# Minibinder variants against bacterial DNA-deoxyinosine glycosylase

Target, bacterial DNA-deoxyinosine glycosylase: MTLSTRPSVPESGGRLYGFPPAADANARVLILGSMPSEASLKAGAYYAHPRNRFWPVMGELLGFAPDSPYAERIQALKDHRIALWDTIGSCERTGSLDSAILRPEVNPLGDFLAAHSGIRLVCLNGSMSEKMWRTFALPQIDESQRASIRALRMPSTSPANARWRLEDLARVWGDALLPMLSPGL

Starting minibinder: QESNRERVLKLLIELVREEMKKNPALAAAVNAALAAGEGEFSLKTDGRTYRFRVRSGKIEFTERLD

In silico complex, binder last:
Amino acid sequence: MTLSTRPSVPESGGRLYGFPPAADANARVLILGSMPSEASLKAGAYYAHPRNRFWPVMGELLGFAPDSPYAERIQALKDHRIALWDTIGSCERTGSLDSAILRPEVNPLGDFLAAHSGIRLVCLNGSMSEKMWRTFALPQIDESQRASIRALRMPSTSPANARWRLEDLARVWGDALLPMLSPGL
Amino acid sequence: QESNRERVLKLLIELVREEMKKNPALAAAVNAALAAGEGEFSLKTDGRTYRFRVRSGKIEFTERLD
Repeated sequence: MTLSTRPSVPESGGRLYGFPPAADANARVLILGSMPSEASLKAGAYYAHPRNRFWPVMGELLGFAPDSPYAERIQALKDHRIALWDTIGSCERTGSLDSAILRPEVNPLGDFLAAHSGIRLVCLNGSMSEKMWRTFALPQIDESQRASIRALRMPSTSPANARWRLEDLARVWGDALLPMLSPGL
Repeated sequence: QESNRERVLKLLIELVREEMKKNPALAAAVNAALAAGEGEFSLKTDGRTYRFRVRSGKIEFTERLD
């Protein structure tokens, strides 16, 4: 067995912190991921991988260019009563090949949903998001509010989900989102 | 008593088992690593890649690759 010749690394340290929720008080839909990727954290933006189809799908549904400035894309979601967050809010980053991700911290989704009581739909972006919702989020939610929330697992917008064309993703995501986004007045 | 790390690992292992049913190459890699008590394997699902390591017969999650 040959040892790695990597330089000495300081104590694995630092936590990877996800984003605050992107939400207005009038949100009706929460789009929930599992935990931040390093690519998104490095870019400082939800779904920042250049080939992730999240922004193209939302742009098609909501009428913005997917390459418009990030703050404008986030504002477009909020204007359409869509919130974004992840279930895991932080975790320790491994500093070596022999380390595992340690000490995940779960976001306070119960408090968030109680403060955003208009949310009636949670769209779970992929299989891991669904598993984490069931395990970590549902126990935080008051029983009466849980009964008013519908959770749907959505086809992943990730580029490696090659089975799904952009048009098919937009159709399935649109079928879920657009009925929830009818303007009140 | 269970830590959030252990709970997340269990969910990832559930996902590995689900994908093993559909992916014989993954199943072979996982079973070989477990039989040896050491090794590495990766799971690719929902367009994400998860890397795992087996040490002393235990599965550890190392990172999520996008």

All structures and binding outcomes here were computed, not measured.

## The Asp46 loop and helix 1

D46G+E60Y came out far behind the starting design in the prediction. Binder Asp46 had lain against target Gly126 and Ser127, hydrogen bonding to Ser127 and, through its backbone, Ser156. Binder Glu60, on strand 3, had no steady partner. The candidate could not be placed reliably; losing the loop's polar anchor was a plausible cause, but neither mutation was isolated.

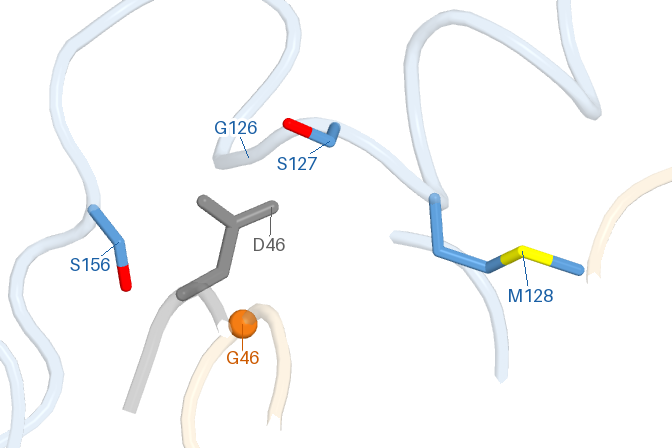
D46G overlaid on the earlier pose near target Gly126, Ser127 and Ser156, with the old side chain gray, the new orange and target residues blue. The close-ups each come from a single predicted structure, whose polar contacts are dashed; the text follows the consensus of the predictions, so the two can differ.

N4Q was predicted to weaken binding severely. In helix 1, binder Asn4 had touched target Pro104 and Phe136 and hydrogen bonded to the Pro104 backbone. Glutamine gave no dependable complex, perhaps because its extra methylene put the amide out of position.

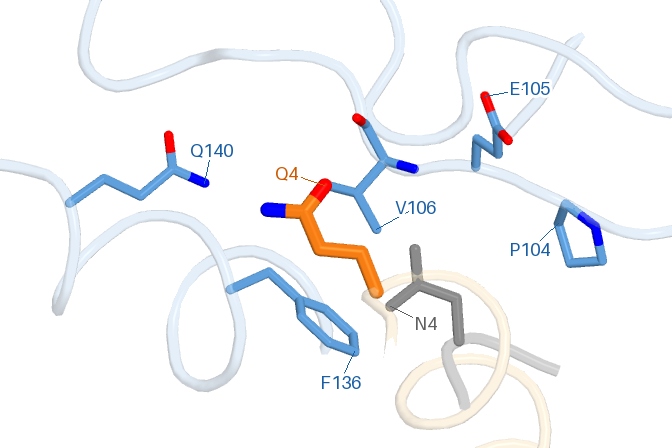
N4Q beside target Pro104, Glu105, Val106 and Phe136.

With L15F+D46H, predicted affinity fell steeply. Binder Leu15 had joined helix 1 to target Met128 and Lys131, while histidine replaced the loop's small carboxylate with a ring. No trustworthy pose emerged, and the two effects could not be separated.

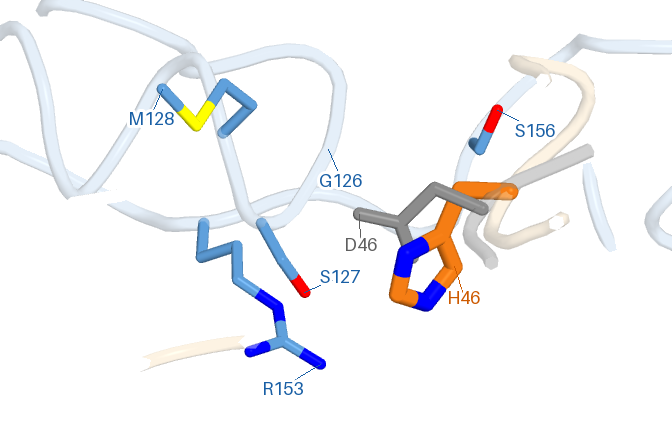
D46H overlaid on the earlier pose near target Gly126, Ser127 and Ser156.

L11F+T62I came out ahead in the prediction and became the current lead. Binder Phe11 kept leucine's contacts with target Met128, Lys131, Met132 and Thr135 and also reached Phe136. On strand 3, binder Thr62 had only grazed target Leu97, Ser99 and Ala100, whereas Ile62 formed a backbone-to-backbone hydrogen bond with Leu102. The pose shifted: binder Asn4 moved from target Pro104 to Val106, and binder Arg5 left Leu102 for a salt bridge with Glu105. Fuller coverage of a largely nonpolar patch, the backbone pairing, or both could have explained the gain.

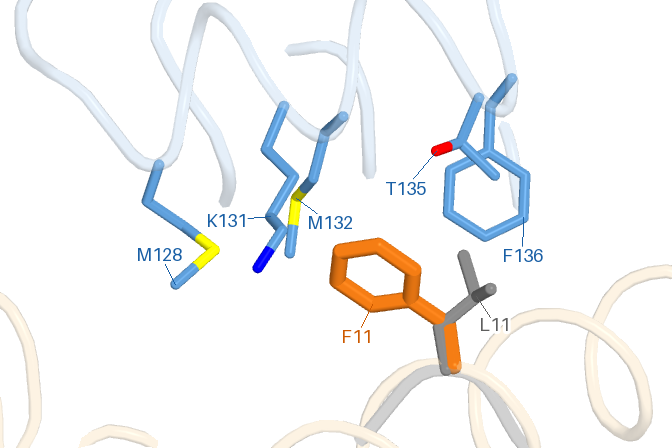
L11F near target Met128, Met132 and Phe136, with the old binder overlaid on the new pose.

L15W left predicted affinity about level with the current lead and was not kept. Tryptophan, like leucine, rested against target Met128, so the larger ring found no additional partner. New contacts elsewhere, including binder Thr45 with target Ser127 and Met128, brought no net benefit.

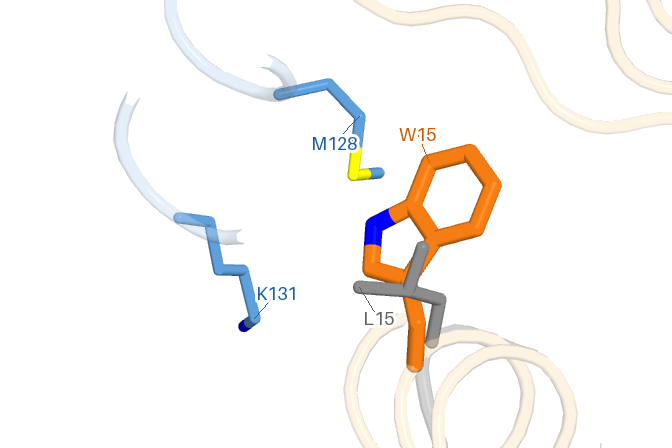
L15W beside target Met128 and Lys131.

R5H was predicted to strengthen binding and joined the current lead. Binder Arg5 had paired with target Glu105 but also sat close to the like charge of Arg103. His5 gave up the salt bridge and still touched Arg103, while binder Asn4 gained contact with target Glu105 and a hydrogen bond to the Val106 backbone. A mostly neutral histidine probably eased the repulsion.

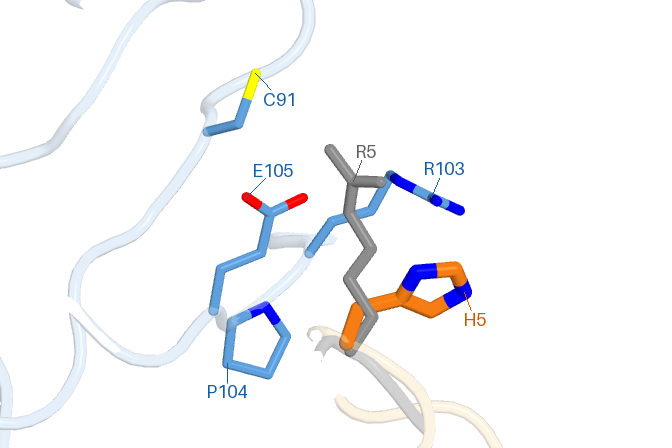
R5H beside target Arg103, Pro104 and Glu105.

## Strand 3, with the loop and helix

D46F+E60D made the candidate far less likely to bind, by the model, with no reliable placement. In the current lead, binder Asp46 hydrogen bonded to the backbone of target Ser127 and Met128, which a phenyl ring cannot do. Binder Glu60 only brushed target Ile101, making position 46 the likelier, though unproven, cause.

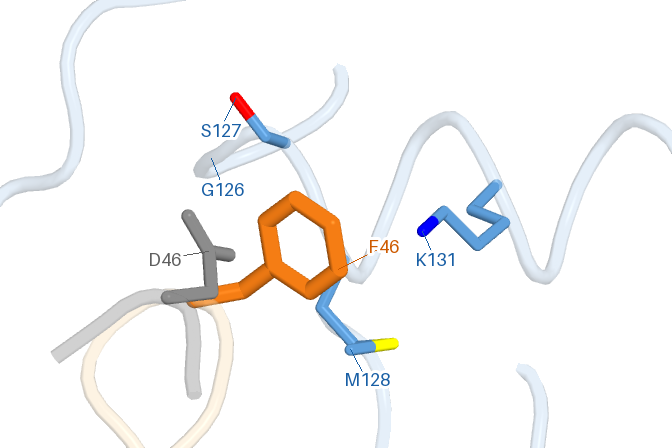
D46F overlaid on the earlier pose near target Gly126, Ser127 and Met128.

V8W+E63V was expected to hurt badly. Binder Val8 had nestled against target Ile88, Pro104 and Glu105; Trp8 met Pro104, Met132 and Phe136 in a shifted pose. Binder position 63 left target Glu38 for Arg93 and Ile101, and binder Asn4 lost its hold on target Val106. Removing the like-charge pair at Glu38 did not rescue the candidate. Tryptophan's bulk may have displaced the helix, though neither mutation was tested alone.

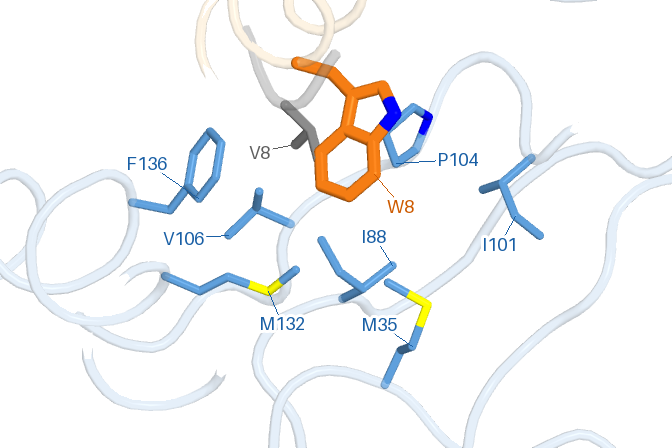
V8W among target Ile88, Pro104, Met132 and Phe136.

Predicted affinity fell with F61I. On strand 3, binder Phe61 had spanned target Met35 and Pro104. Ile61 kept Pro104 and paired its backbone with Leu102 but no longer reached Met35. As the pose shifted, binder Arg64 lost hydrogen bonds to target Ser34 and Met35. New bonds from binder Arg48 and Arg53 apparently could not make up for the ring's reach.

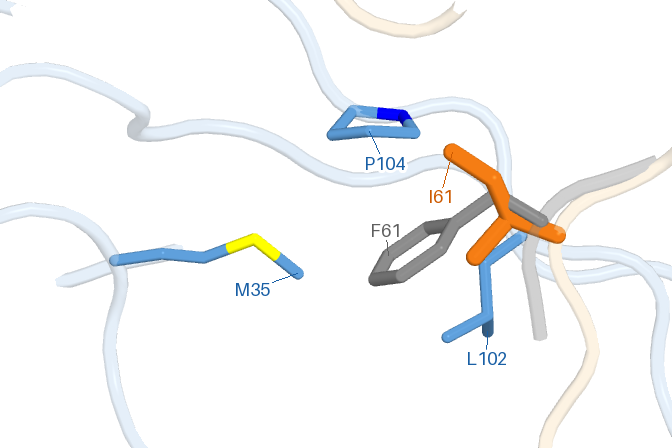
F61I beside target Met35, Leu102 and Pro104.

## The start of helix 1 and the loop at 46 and 47

N4L landed far behind the current lead in the prediction. Leucine still touched target Val106 but lost asparagine's hydrogen bond to that backbone and its contact with Glu105. Together with N4Q, this suggested that the site needed both a polar group and a short reach.

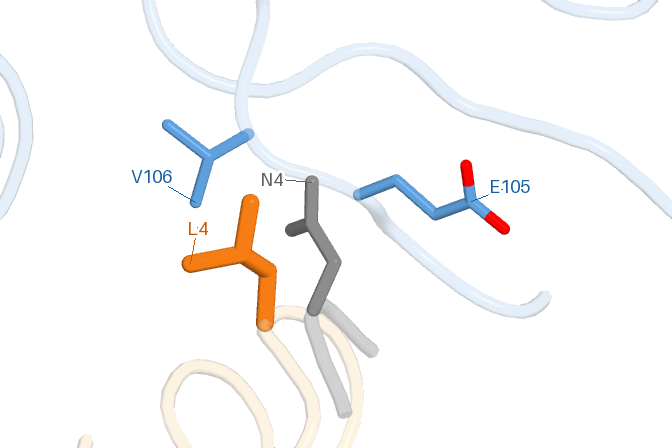
N4L beside target Glu105 and Val106.

D46Y was predicted to weaken binding drastically, leaving no credible complex. This time the loop mutation stood alone. Aspartate suits the exposed backbone amides at the start of a helix, as at target Ser127 and Met128, and a bulky, uncharged tyrosine presumably could not fill that role.

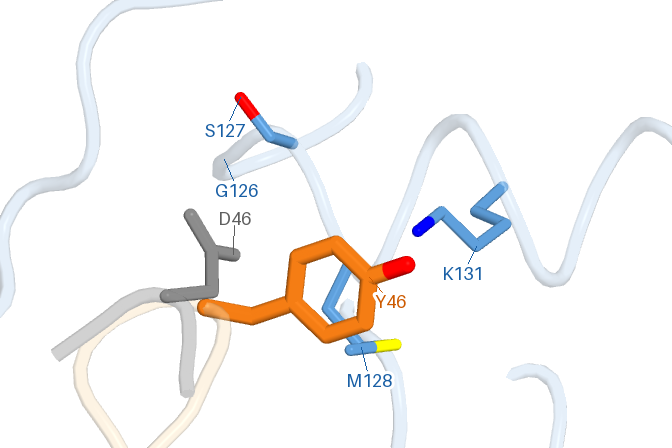
D46Y overlaid on the earlier pose near target Gly126, Ser127 and Met128.

After G47M, predicted affinity dropped sharply. Binder Gly47 had only skimmed target Ala160, whereas Met47 met Arg150, Leu152, Asp175 and Ala176 in a different pose altogether. Glycine's small size or backbone freedom may have been what let the loop seat.

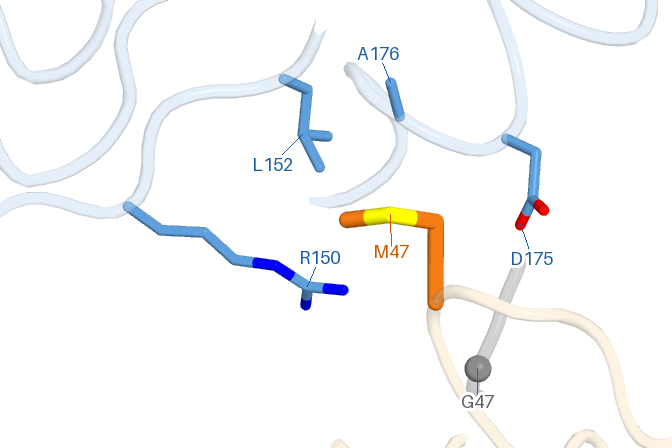
G47M near target Arg150, Leu152, Asp175 and Ala176, with the old binder overlaid on the new pose.

## The helix face and the end of strand 3

R7K made no appreciable difference to predicted binding and was not carried forward. Binder Arg7 had leaned on target Phe136, which lysine scarcely reached, while binder Arg48 gained a hydrogen bond to target Ser158. The weakened contact seemed either minor or offset.

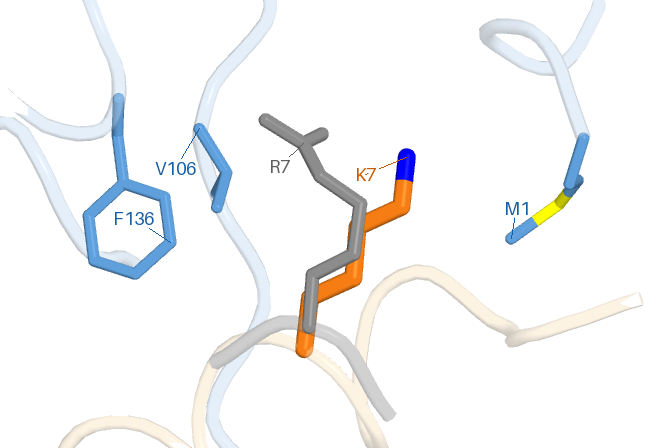
R7K beside target Val106 and Phe136.

By the model, V8K was much less likely to bind, and its position on the target was unresolved. Binder Val8 had fitted against target Ile88, Pro104 and Glu105. A long, charged lysine probably suited this compact, partly nonpolar site poorly, despite the nearby glutamate.

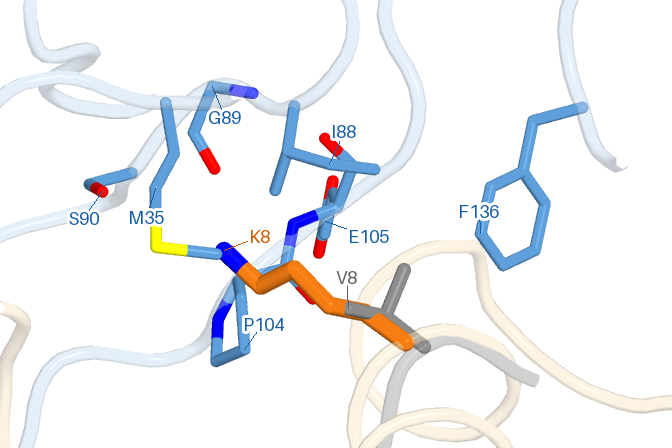
V8K overlaid on the earlier pose near target Ile88, Pro104 and Glu105.

F11E+R64H was expected to hurt greatly and yielded no dependable pose. It removed the ring covering the target helix from Met128 to Phe136, along with the arginine that hydrogen bonded to target Ser34 and Met35. Burying a carboxylate against methionines was a likely penalty, but the pairing left each mutation's share unknown.

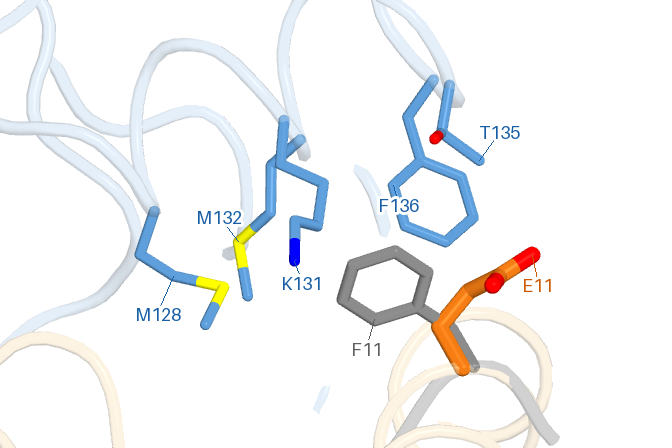
F11E overlaid on the earlier pose near target Met128, Met132 and Phe136.

With R64V, predicted affinity rose, and the mutation was kept. Binder Val64 retained the contact with target Met35 and the backbone pairing with Glu38, but lost arginine's other hydrogen bonds and its contact with Ser37. Binder Arg48 took over the bonds to target Ser34 and Met35, and binder Tyr50 moved from Met35 to Met128. Valine's preference for strands may have helped while another residue supplied the polar contacts.

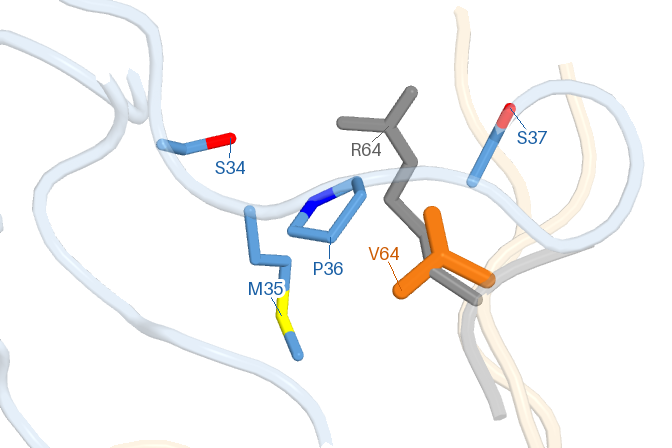
R64V beside target Ser34, Met35, Pro36 and Ser37.

## The whole interface

The best design combined R5H+L11F+T62I+R64V and came out far ahead of the start in the prediction, with a confidently modelled interface.

Its sequence: QESNHERVLKFLIELVREEMKKNPALAAAVNAALAAGEGEFSLKTDGRTYRFRVRSGKIEFIEVLD

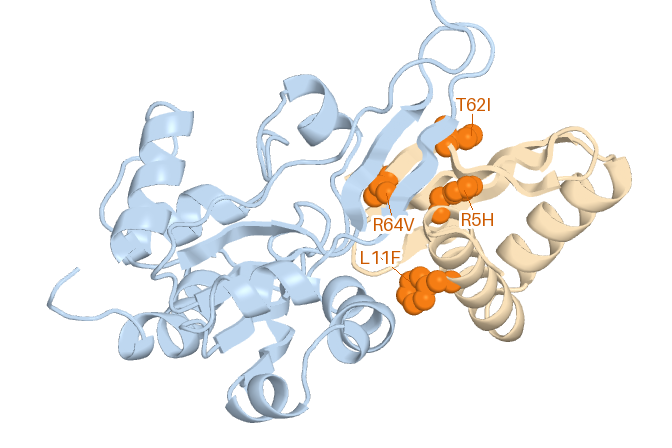
The whole final complex, with the target pale blue, the binder pale orange and side chains that differ from the start as orange spheres.

On binder helix 1, the predictions favored a short amide at position 4 for the target's Val106 backbone, histidine over arginine at 5 beside target Arg103, and a compact nonpolar residue at 8 against target Ile88 and Pro104. They also favored an aromatic ring at 11 across target Met128, Met132 and Phe136, although it was introduced only together with Ile62. Binder positions 7 and 15 tolerated lysine and tryptophan, respectively.

In the binder loop, the predictions favored Asp46 against the backbone of target Ser127 and Met128, followed by glycine. On strand 3, they favored Phe61 bridging target Met35 and Pro104, and a small branched residue at 64 with its backbone paired to target Glu38. The changes to avoid, by the model, were lengthening or removing the amide at 4, adding charge or probably bulk at 8, replacing Asp46, enlarging Gly47, losing the ring at 61 and, less certainly, placing an acid at 11.